Changing a nanobody's interface with zebrafish wdr83

The starting design was a nanobody modelled against WD repeat domain-containing protein 83 (wdr83) from Danio rerio, with all three of its binding loops (CDRs) resting on loops of the target. The structures and outcomes described here are computed predictions, plausible but untested by experiment.

Target sequence: MAFPQPRPQAPQLPQHLWRTVDCQQGAVRAVRFNADGNYLLTCGSDKSLKLWSVSRGTLLKTYSGHGYEVLDADGSYDNSQLCSCSSDKTVILWDVASGQVTRKLRGHAGKVNCVQFNEEATVMLSGSIDGTVRCWDTRSRRMEPIQILDESQDGISSLKVSEHELLTGSVDGRVRRYDLRMGQLQVDYIGSPITCVCFSRDGQCTLSSSLDSTVRLLDKSTGEMLGEYSGHVNKGYKLDCCLTDKDTHVLSCSEDGHVYYWDLVEGSLTLKLPVGKAVVQSLSFHPTEPRLLTSMEGRVQVWGAEPEDAAENES

Starting design: QVQLVETGGGLVQPGGSLRLSCTASGFTFSEYWMNWVRQAPGKGLEWLSGISSGGSYTSYADSVKGRFTISRDNAKNTLYLQMNSLQPDDTAVYFCARSGWYGDSHLGYFDYWGQGTQVTVSS

Predicted complex (target, then binder):
């Protein structure tokens, strides 16, 4: 009598649609989980920022104050503050509960493409088409940046902060990593305009997407390329990329209406998730669960690793 | 109002060179990607070259790579196309065109165009 062989466990990848949210914000330029993954932020071409419950799919608050499209946003670790950036060249700091603007920060000479709090929410960092990264003190009443980083030869497309490190991607084809304590800078040359950067969950790798339709995984300390992922379409849009909650797969948006999943180590395509028939412009992966947000035009979708129960709340 | 005005077209002999200029007004030039596009007689539009807002990234169609050079001077709000080794099939109206960087800068979505300048290459 033969004993059954253990079956390989399938990866827990978000591929089942749980919710669709019609945001009524025009095009949604960016979608972001908050720090604990229970809320999501939507950045509208209609100049609005909105906060939603992930589990219920319901609108919680609308933040109005930008004069042009909202391009990116972030929530503080304690859920007390939001930051956002816009084509109006400003960065806004919001009080979540009141919806009030705490600061409207000017100084960038062009559209502000990306914004993030540091881990302690003592600093906001913003990157602009003007080629600068600006650091803003969240607790000071001063309206001037505490630091300006002007190493880039073209616009900043993406930035991420982890511990004492700042990762930036630029149209000049370079990924830059700043050690903010020591003032050191490492530059990795990709050769095509960068659209998105992020750290791996374990902090040992960096991931970048670029307009040559390629996502690259680099060793953080040496800049050595560890992986290269292609087959998707990224030729003219600032598309997001990320790693899964457990660093098992690489994800990218695509202009062909899909989200692509590659095995991190093997580099092989694992899943080509059909989101729709337009450009998938933004994605965000849950901090600890296999759950994904996607944006396509004015629609945000929440994806999970298993089918959601058919029973719904009565409306 | 947005204006793009091309200059520098004209008649040139095969093998010759020409430098086109495009002067921009009515918008912040340094915030936009810029492009050169041409239309030969009886033909459709052909994208030739693009340049990023800061000028650090350039791209070219295979038909002109190595012969044409795109550049910009953001202080003068001016886009350039240096055209070398011109041949009769380069005869066309040449347009400069503005595109956005993110979400609206795909090759099919140029939002403002110049009036064009005629380039004629004949022996």
């Amino acid at each position: 009598m033969a004993f059954p062989q253990p079956r390989p466990q399938a990866p827990q990848l978000p591929q089942h649609l749980w919710r669709t949210v019609d945001c009524q914000q025009g095009a949604v330029r960016a979608v972001r989980f908050n720090a604990d993954g229970n809320y999501l932020l939507t950045c509208g071409s209609d100049k609005s920022l909105k906060l939603w419950s992930v589990s219920r799919g319901t609108l919680l608050k609308t933040y109005s104050g930008h004069g042009y499209e909202v391009l990116d946003a972030d929530g503080s670790y304690d859920n007390s503050q939001l930051c956002s950036c816009s084509s109006d060249k400003t960065v806004i700091l919001w009080d979540v509960a009141s919806g009030q603007v705490t600061r409207k920060l000017r100084g960038h000479a062009g559209k502000v493409n990306c914004v993030q709090f540091n881990e302690e929410a003592t600093v906001m960092l913003s990157g602009s088409i003007d080629g600068t990264v600006r650091c803003w003190d969240t607790r000071s009443r001063r309206m001037e940046p505490i630091q300006i980083l002007d190493e880039s030869q073209d616009g900043i497309s993406s930035l991420k902060v982890s511990e004492h490190e700042l990762l930036t991607g630029s149209v000049d084809g370079r990924v830059r990593r700043y050690d903010l304590r020591m003032g050191q800078l490492q530059v990795d040359y990709i050769g095509s305009p960068i659209t998105c950067v992020c750290f791996s969950r374990d902090g040992q790798c960096t991931l970048s997407s670029s307009l040559d339709s390629t996502v690259r995984l680099l060793d953080k300390s040496t800049g050595e390329m560890l992986g290269e992922y292609s087959g998707h379409v990224n030729k003219g849009y600032k598309l997001d990329c990320c790693l899964t909650d457990k660093d098992t797969h690489v994800l990218s948006c695509s202009e062909d209406g899909h989200v692509y999943y590659w095995d991190l180590v093997e580099g092989s395509l694992t899943l080509k998730l059909p989101v729709g028939k337009a450009v998938v412009q933004s994605l965000s992966f849950h901090p600890t669960e296999p759950r994904l947000l996607t944006s396509m035009e004015g629609r945000v979708q929440v994806w999970g690793a298993e089918p959601e129960d058919a029973a719904e709340n009565e409306s | 109002q947005v204006q793009l005005v091309e200059t520098g077209g004209g008649l040139v002999q095969p093998g010759g060179s020409l430098r086109l200029s495009c002067t921009a007004s009515g918008f912040t030039f340094s915030e936009y990607w810029m492009n050169w596009v041409r239309q030969a007689p009886g033909k459709g539009l052909e994208w030739l070259s693009g340049i990023s807002s800061g000028g650090s990234y350039t791209s070219y169609a295979d038909s002109v790579k190595g012969r044409f050079t795109i550049s910009r001077d953001n202080a003068k709000n001016t886009l350039y196309l240096q055209m070398n080794s011109l041949q009769p099939d380069d005869t066309a109206v040449y347009f400069c065109a503005r595109s956005g960087w993110y979400g609206d800068s795909h090759l099919g979505y140029f939002d403002y165009w110049g009036q064009g300048t005629q380039v004629t290459v004949s022996s």

Numbering is sequential along each chain, not by an antibody scheme, and residues belong to the binder unless identified as the target's. CDR2 wrapped around target D154, forming hydrogen bonds to it through the side chains of S52, S53 and S56 and the backbone of G54, G55 and S56. S53 also lay against target I129, and Y57 against target P193. In CDR1, E31 formed a salt bridge with target K89 and W33 rested on target V171. From CDR3, W101 reached target V171 and L211.

The first design, S56K in CDR2, was predicted to weaken binding greatly. The serine had hydrogen-bonded to target D154 and nestled against target D172, whereas with lysine the nanobody could not be placed reliably. A positive charge might seem suited to these aspartates, but the tight turn probably needed a compact hydroxyl side chain. The starting design remained the running best.

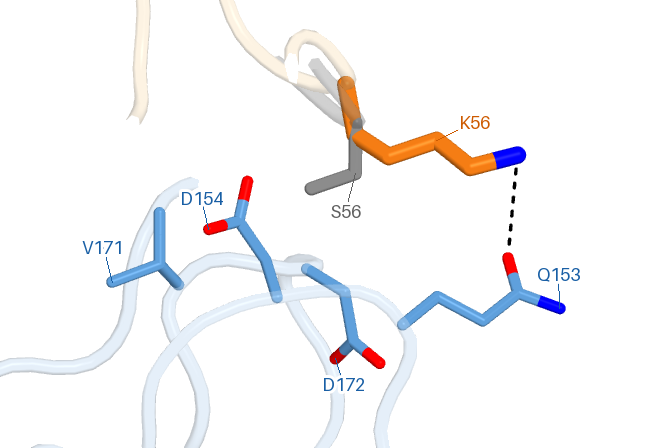
S56K beside target Q153, D154, V171 and D172, with the old side chain in gray, the new one in orange and target residues in blue. Only one of the repeated predictions is pictured each time, with dashes for its possible hydrogen bonds; the description keeps to bonds found in a majority of the models.

With E31T/G100E, computed binding went up sharply. In CDR1, T31 gave up the salt bridge to target K89, kept contact with target G110 and settled against target A109, I129 and D130. In CDR3, E100 grazed target K111, where glycine had made no lasting contact. The short, branched threonine may have fitted these loops better, though neither change was tested alone. This design became the running best.

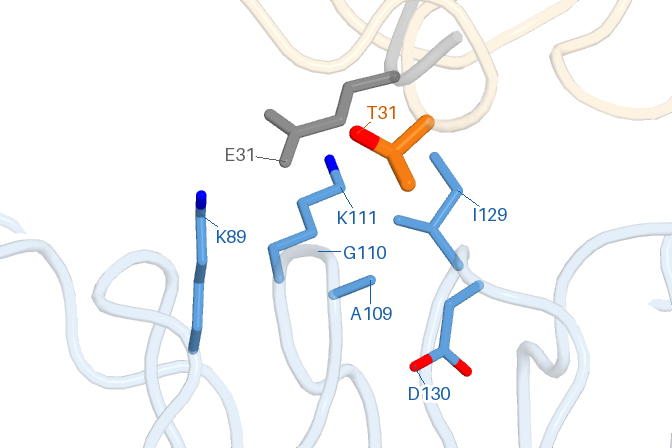
E31T with target K89, A109, G110, I129 and D130.

The CDR3 pair E100P/D104E was strongly disfavored by the calculation. Position 100 stayed at the edge of target K111. D104 had only brushed target K235, while the longer E104 lay against target L211, G236 and K238 and hydrogen-bonded to that lysine's backbone. The nanobody shifted, gaining contacts around target A109 and I129 but pulling W101 off target K238 and Y102 off target G236. The rearrangement may have cost more than it returned, and the pair was dropped.

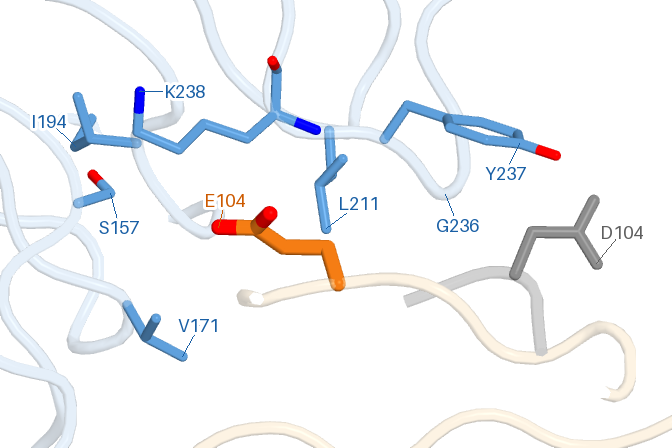
D104E near target L211, G236 and K238, with the old binder laid onto the new pose.

S105L, in CDR3, was predicted to be tolerated, with no real gain. Neither serine nor leucine held a contact with the target, so the added hydrophobic surface presumably had nothing to cover. The running best kept its serine.

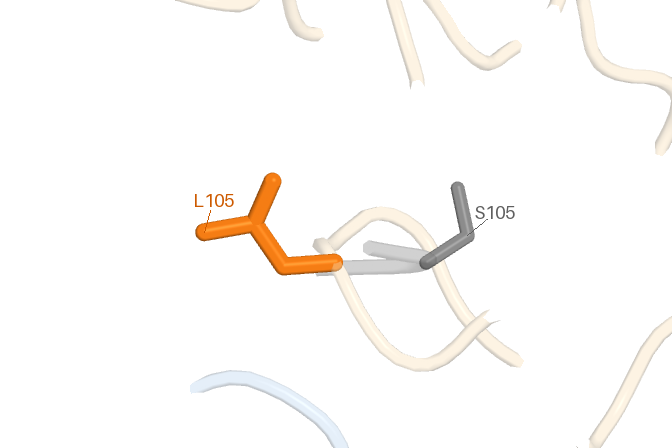
S105L, with no target residue close enough to be drawn.

G103W/L107E left computed binding about where it was. Unlike glycine, W103 spread across a broad patch that included target V171, P193, L211, Y237 and K238, while E107 lost the leucine's faint contact with target Y237. The pose moved, bringing Y57 to target L211, W101 to target R29 and Y102 to target N113, at the expense of earlier CDR3 contacts with target K238 and G236. Gains and losses may have cancelled, and the design was set aside.

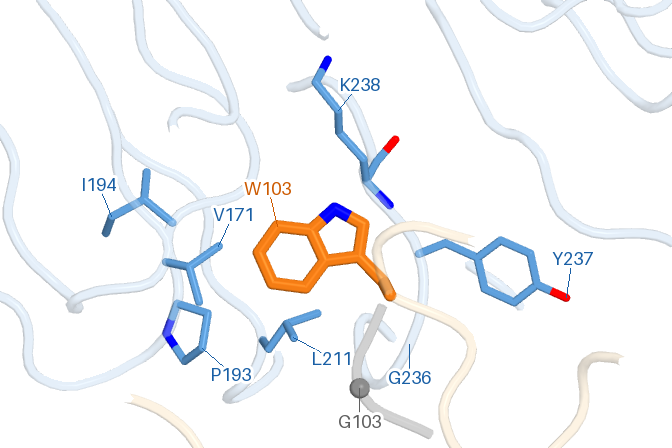
G103W among target V171, P193, L211, Y237 and K238, with the old binder laid onto the new pose.

Y109M, late in CDR3, also made little predicted difference. The tyrosine had hydrogen-bonded to target Y237, which methionine only skimmed. New hydrogen bonds from H106 to target Y237 and between the backbones of G103 and target G236 may have compensated. The running best was unchanged.

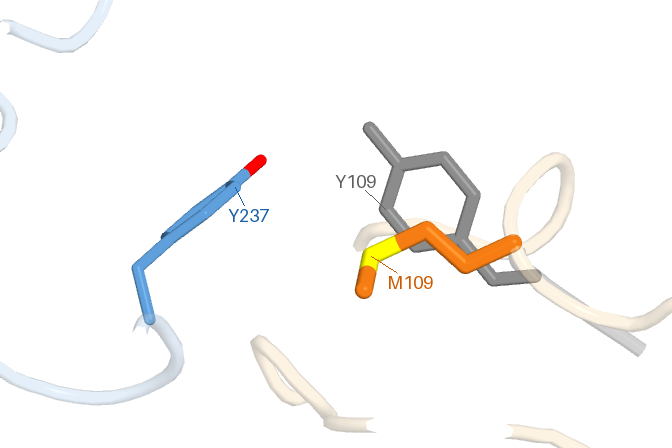
Y109M beside target Y237.

Y102E/G103W/S105M gave a better predicted binder. Y102 had rested on target G236, but E102 formed a salt bridge with target K111 and leaned on target I129. W103 covered target S157, V171, T195, L211, Y237 and K238, where glycine had held nothing, and position 105 stayed free. Y57 also gained target L211 as W101 left target K238. Pairing a charge while burying a large ring on a partly hydrophobic patch is a plausible explanation, although the contributions cannot be separated. All three changes entered the running best.

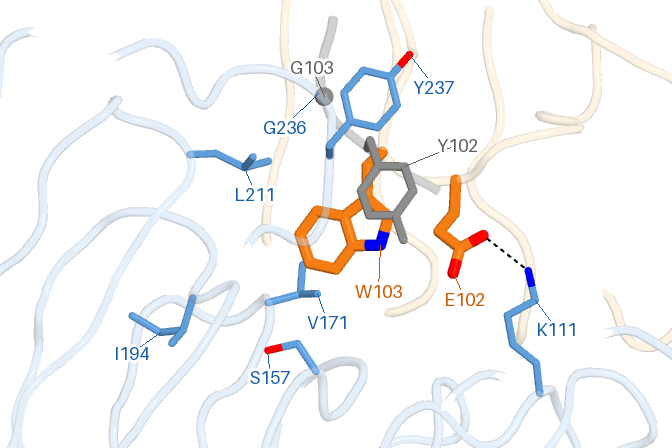
G103W and Y102E with target K111, S157, V171, L211 and Y237, the old binder laid onto the new pose.

The calculation was essentially indifferent to E100P/W101D. W101 had by now come to lie against target R29, Y237 and Q281, and aspartate exchanged that packing for a salt bridge with target K111. Position 100 had no stable contact before or after, and L107 moved against target Y237. The trade appeared roughly even and was not adopted.

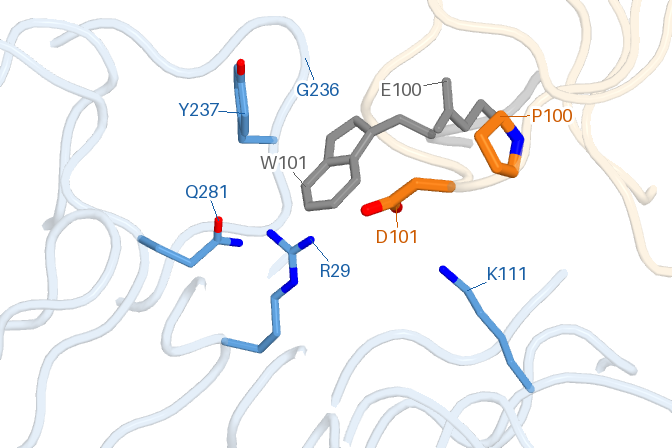
W101D and E100P with target R29, K111, Y237 and Q281.

With E100P alone, computed binding went down slightly. The proline backbone gained a hydrogen bond to target K111, but E102 lost its salt bridge to that lysine and hydrogen-bonded to target N113 instead. Comparison with the previous design suggests that D101 had offset a small cost, perhaps by supplying the lysine with an acidic partner. The running best stood.

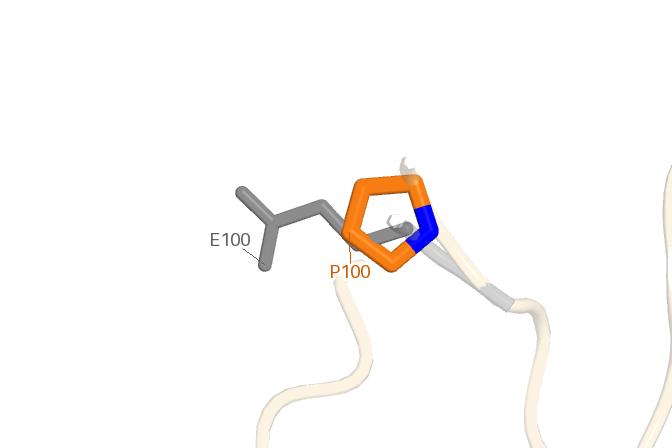
E100P, with no target residue near enough to be shown.

S30R/S56T/S59Y/D104E, spanning all three CDRs, was predicted to strengthen binding. T56 preserved the hydrogen bonds to target D154 and added packing against target Q153, consistent with threonine keeping a hydroxyl while adding a methyl group. D104 had hovered near target G236 and Y237, whereas E104 reached a salt bridge with target R29, lay against target Y237 and bonded backbone to backbone with target G236. M105 settled onto target L211 and G236. Of the two previously unengaged positions, R30 just reached target A109 and D130, and Y59 stayed clear. The contacts point to positions 56 and 104 without isolating either, and all four changes were carried forward. D104E had also been in a much poorer predicted binder, so its value may depend on the surrounding loop.

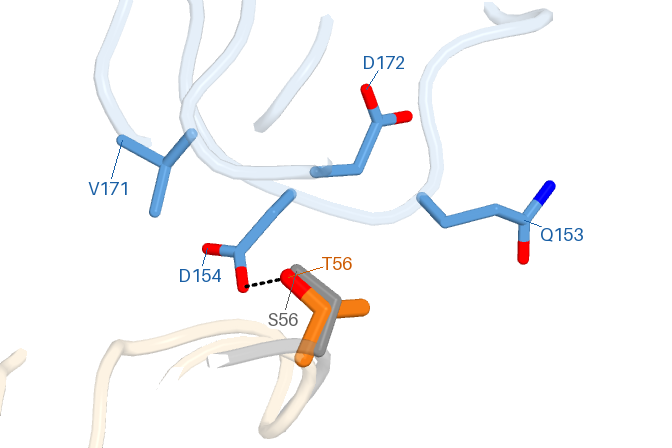
S56T with target Q153, D154, V171 and D172.

R30H/T56R/W103Y/E104L was predicted to be severely damaging. No dependable pose emerged, so the new residues' contacts could not be interpreted. Besides altering the peripheral R30, the design removed the hydroxyl bonded to target D154, the tryptophan over target V171 and L211, and the acid paired with target R29. Any of these could have mattered, though T56R echoed S56K in putting a long, basic side chain into the CDR2 turn. None was kept.

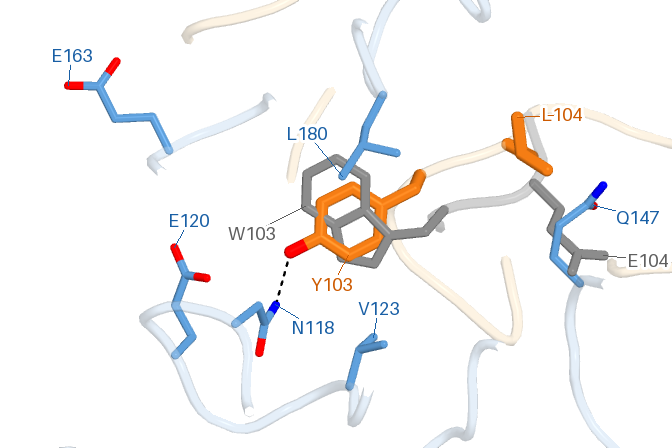
W103Y and E104L with target N118, E120, V123, Q147, E163 and L180, the old binder laid onto the new pose.

S53M/E104F/M105K/L107F made a far poorer predicted binder. M53 still touched target I129 but lost the serine's hydrogen bond to target D154. F104 retained the backbone bond to target G236 without the salt bridge to target R29. K105 left target L211 and brought its positive charge near that same arginine, while F107 lost a marginal contact with target Y237. Lost polar partners and charge repulsion probably combined, and the running best was retained.

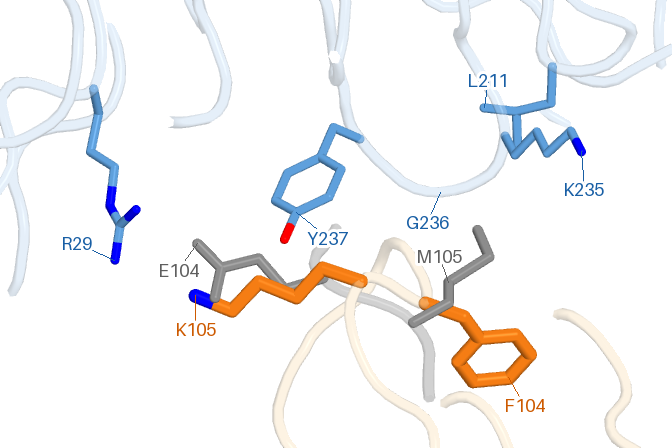
M105K and E104F with target R29, L211, G236 and Y237.

The CDR3 set S99L/E100P/W101D/H106F/L107S was favored by the calculation. D101 formed a salt bridge with target K111 in place of the tryptophan's packing against target R29 and L71, and F106 rested on target G236, where histidine had been unengaged. P100 only brushed target K111, to which the E100 backbone had been bonded, and E104 lost its backbone bond to target G236. L99 and S107 held no contacts. Since E100P/W101D had been neutral earlier, the gain may have come from the accompanying changes or the altered background. This design became the running best.

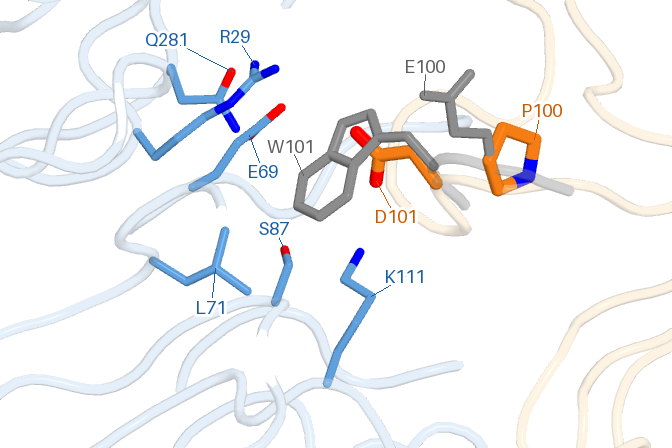
W101D and E100P with target R29, L71, K111 and Q281.

W33V, in CDR1, was predicted to weaken binding. The tryptophan had lain against target V171, which valine did not reach. Although W103 gained a hydrogen bond to target N113, it lost target L211, and M105 came away from target G236. The large ring therefore seemed both to cover the target and to help position CDR3, and it was retained.

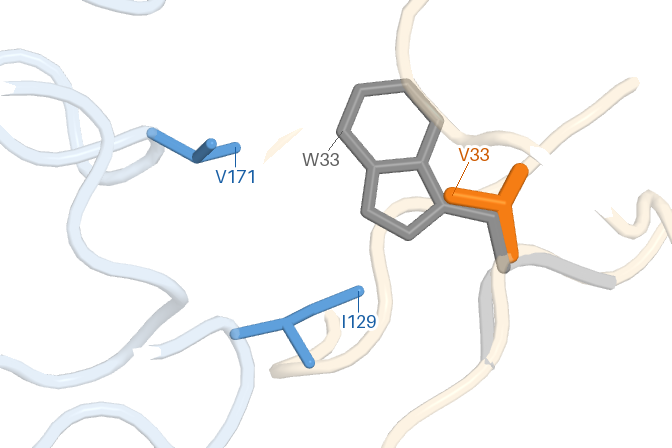
W33V with target I129 and V171.

After E104A/Y109S, computed binding was about the same. Alanine gave up the salt bridge to target R29 and most of the contact with target Y237, while position 109 was off the target either way. The contacts do not explain why this cost so little, but the result suggests that the salt bridge was dispensable here. The changes were not carried forward.

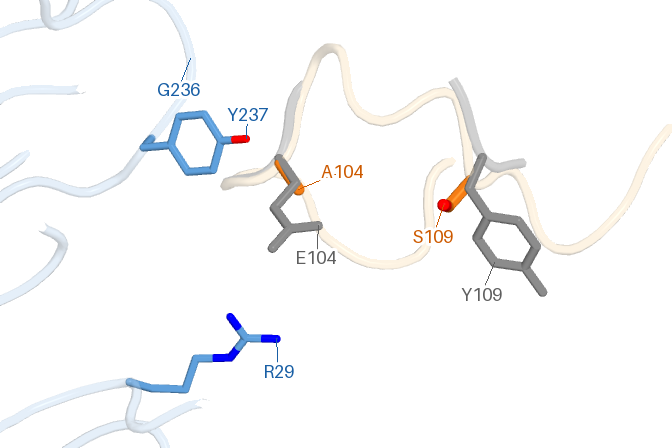
E104A and Y109S with target R29, G236 and Y237.

The best design overall was the one produced by S99L/E100P/W101D/H106F/L107S. Relative to the start it carried S30R/E31T/S56T/S59Y/S99L/G100P/W101D/Y102E/G103W/D104E/S105M/H106F/L107S, and it was a far better predicted binder, with a confidently modelled interface.

Final design: QVQLVETGGGLVQPGGSLRLSCTASGFTFRTYWMNWVRQAPGKGLEWLSGISSGGTYTYYADSVKGRFTISRDNAKNTLYLQMNSLQPDDTAVYFCARLPDEWEMFSGYFDYWGQGTQVTVSS

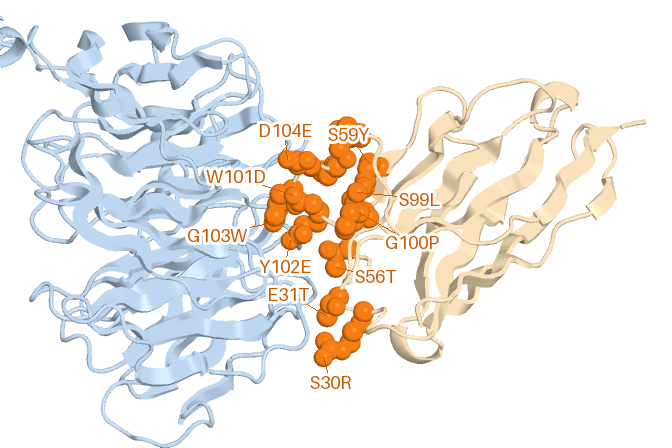
The whole final complex, with the target in pale blue, the binder in pale orange and side chains that differ from the start as orange spheres.

Against this target, the predictions favor a compact CDR2 turn at positions 52 to 56 that surrounds target D154 with hydroxyl and backbone hydrogen bonds, with serine or threonine at 56. They favor large aromatic side chains over target V171, P193 and L211, supplied by W33, Y57 and W103, of which only W33 was tested alone. On the evidence of grouped changes, they also favor a small threonine at 31, acids at 101 and 102 facing target K111, and hydrophobic residues at 105 and 106 near target G236. Glutamate at 104 can pair with target R29 but appears optional. The predictions argue against a long, basic residue at 56 and against shrinking W33, and, less certainly, against removing the hydroxyl at 53 or placing a positive charge at 105 beside target R29.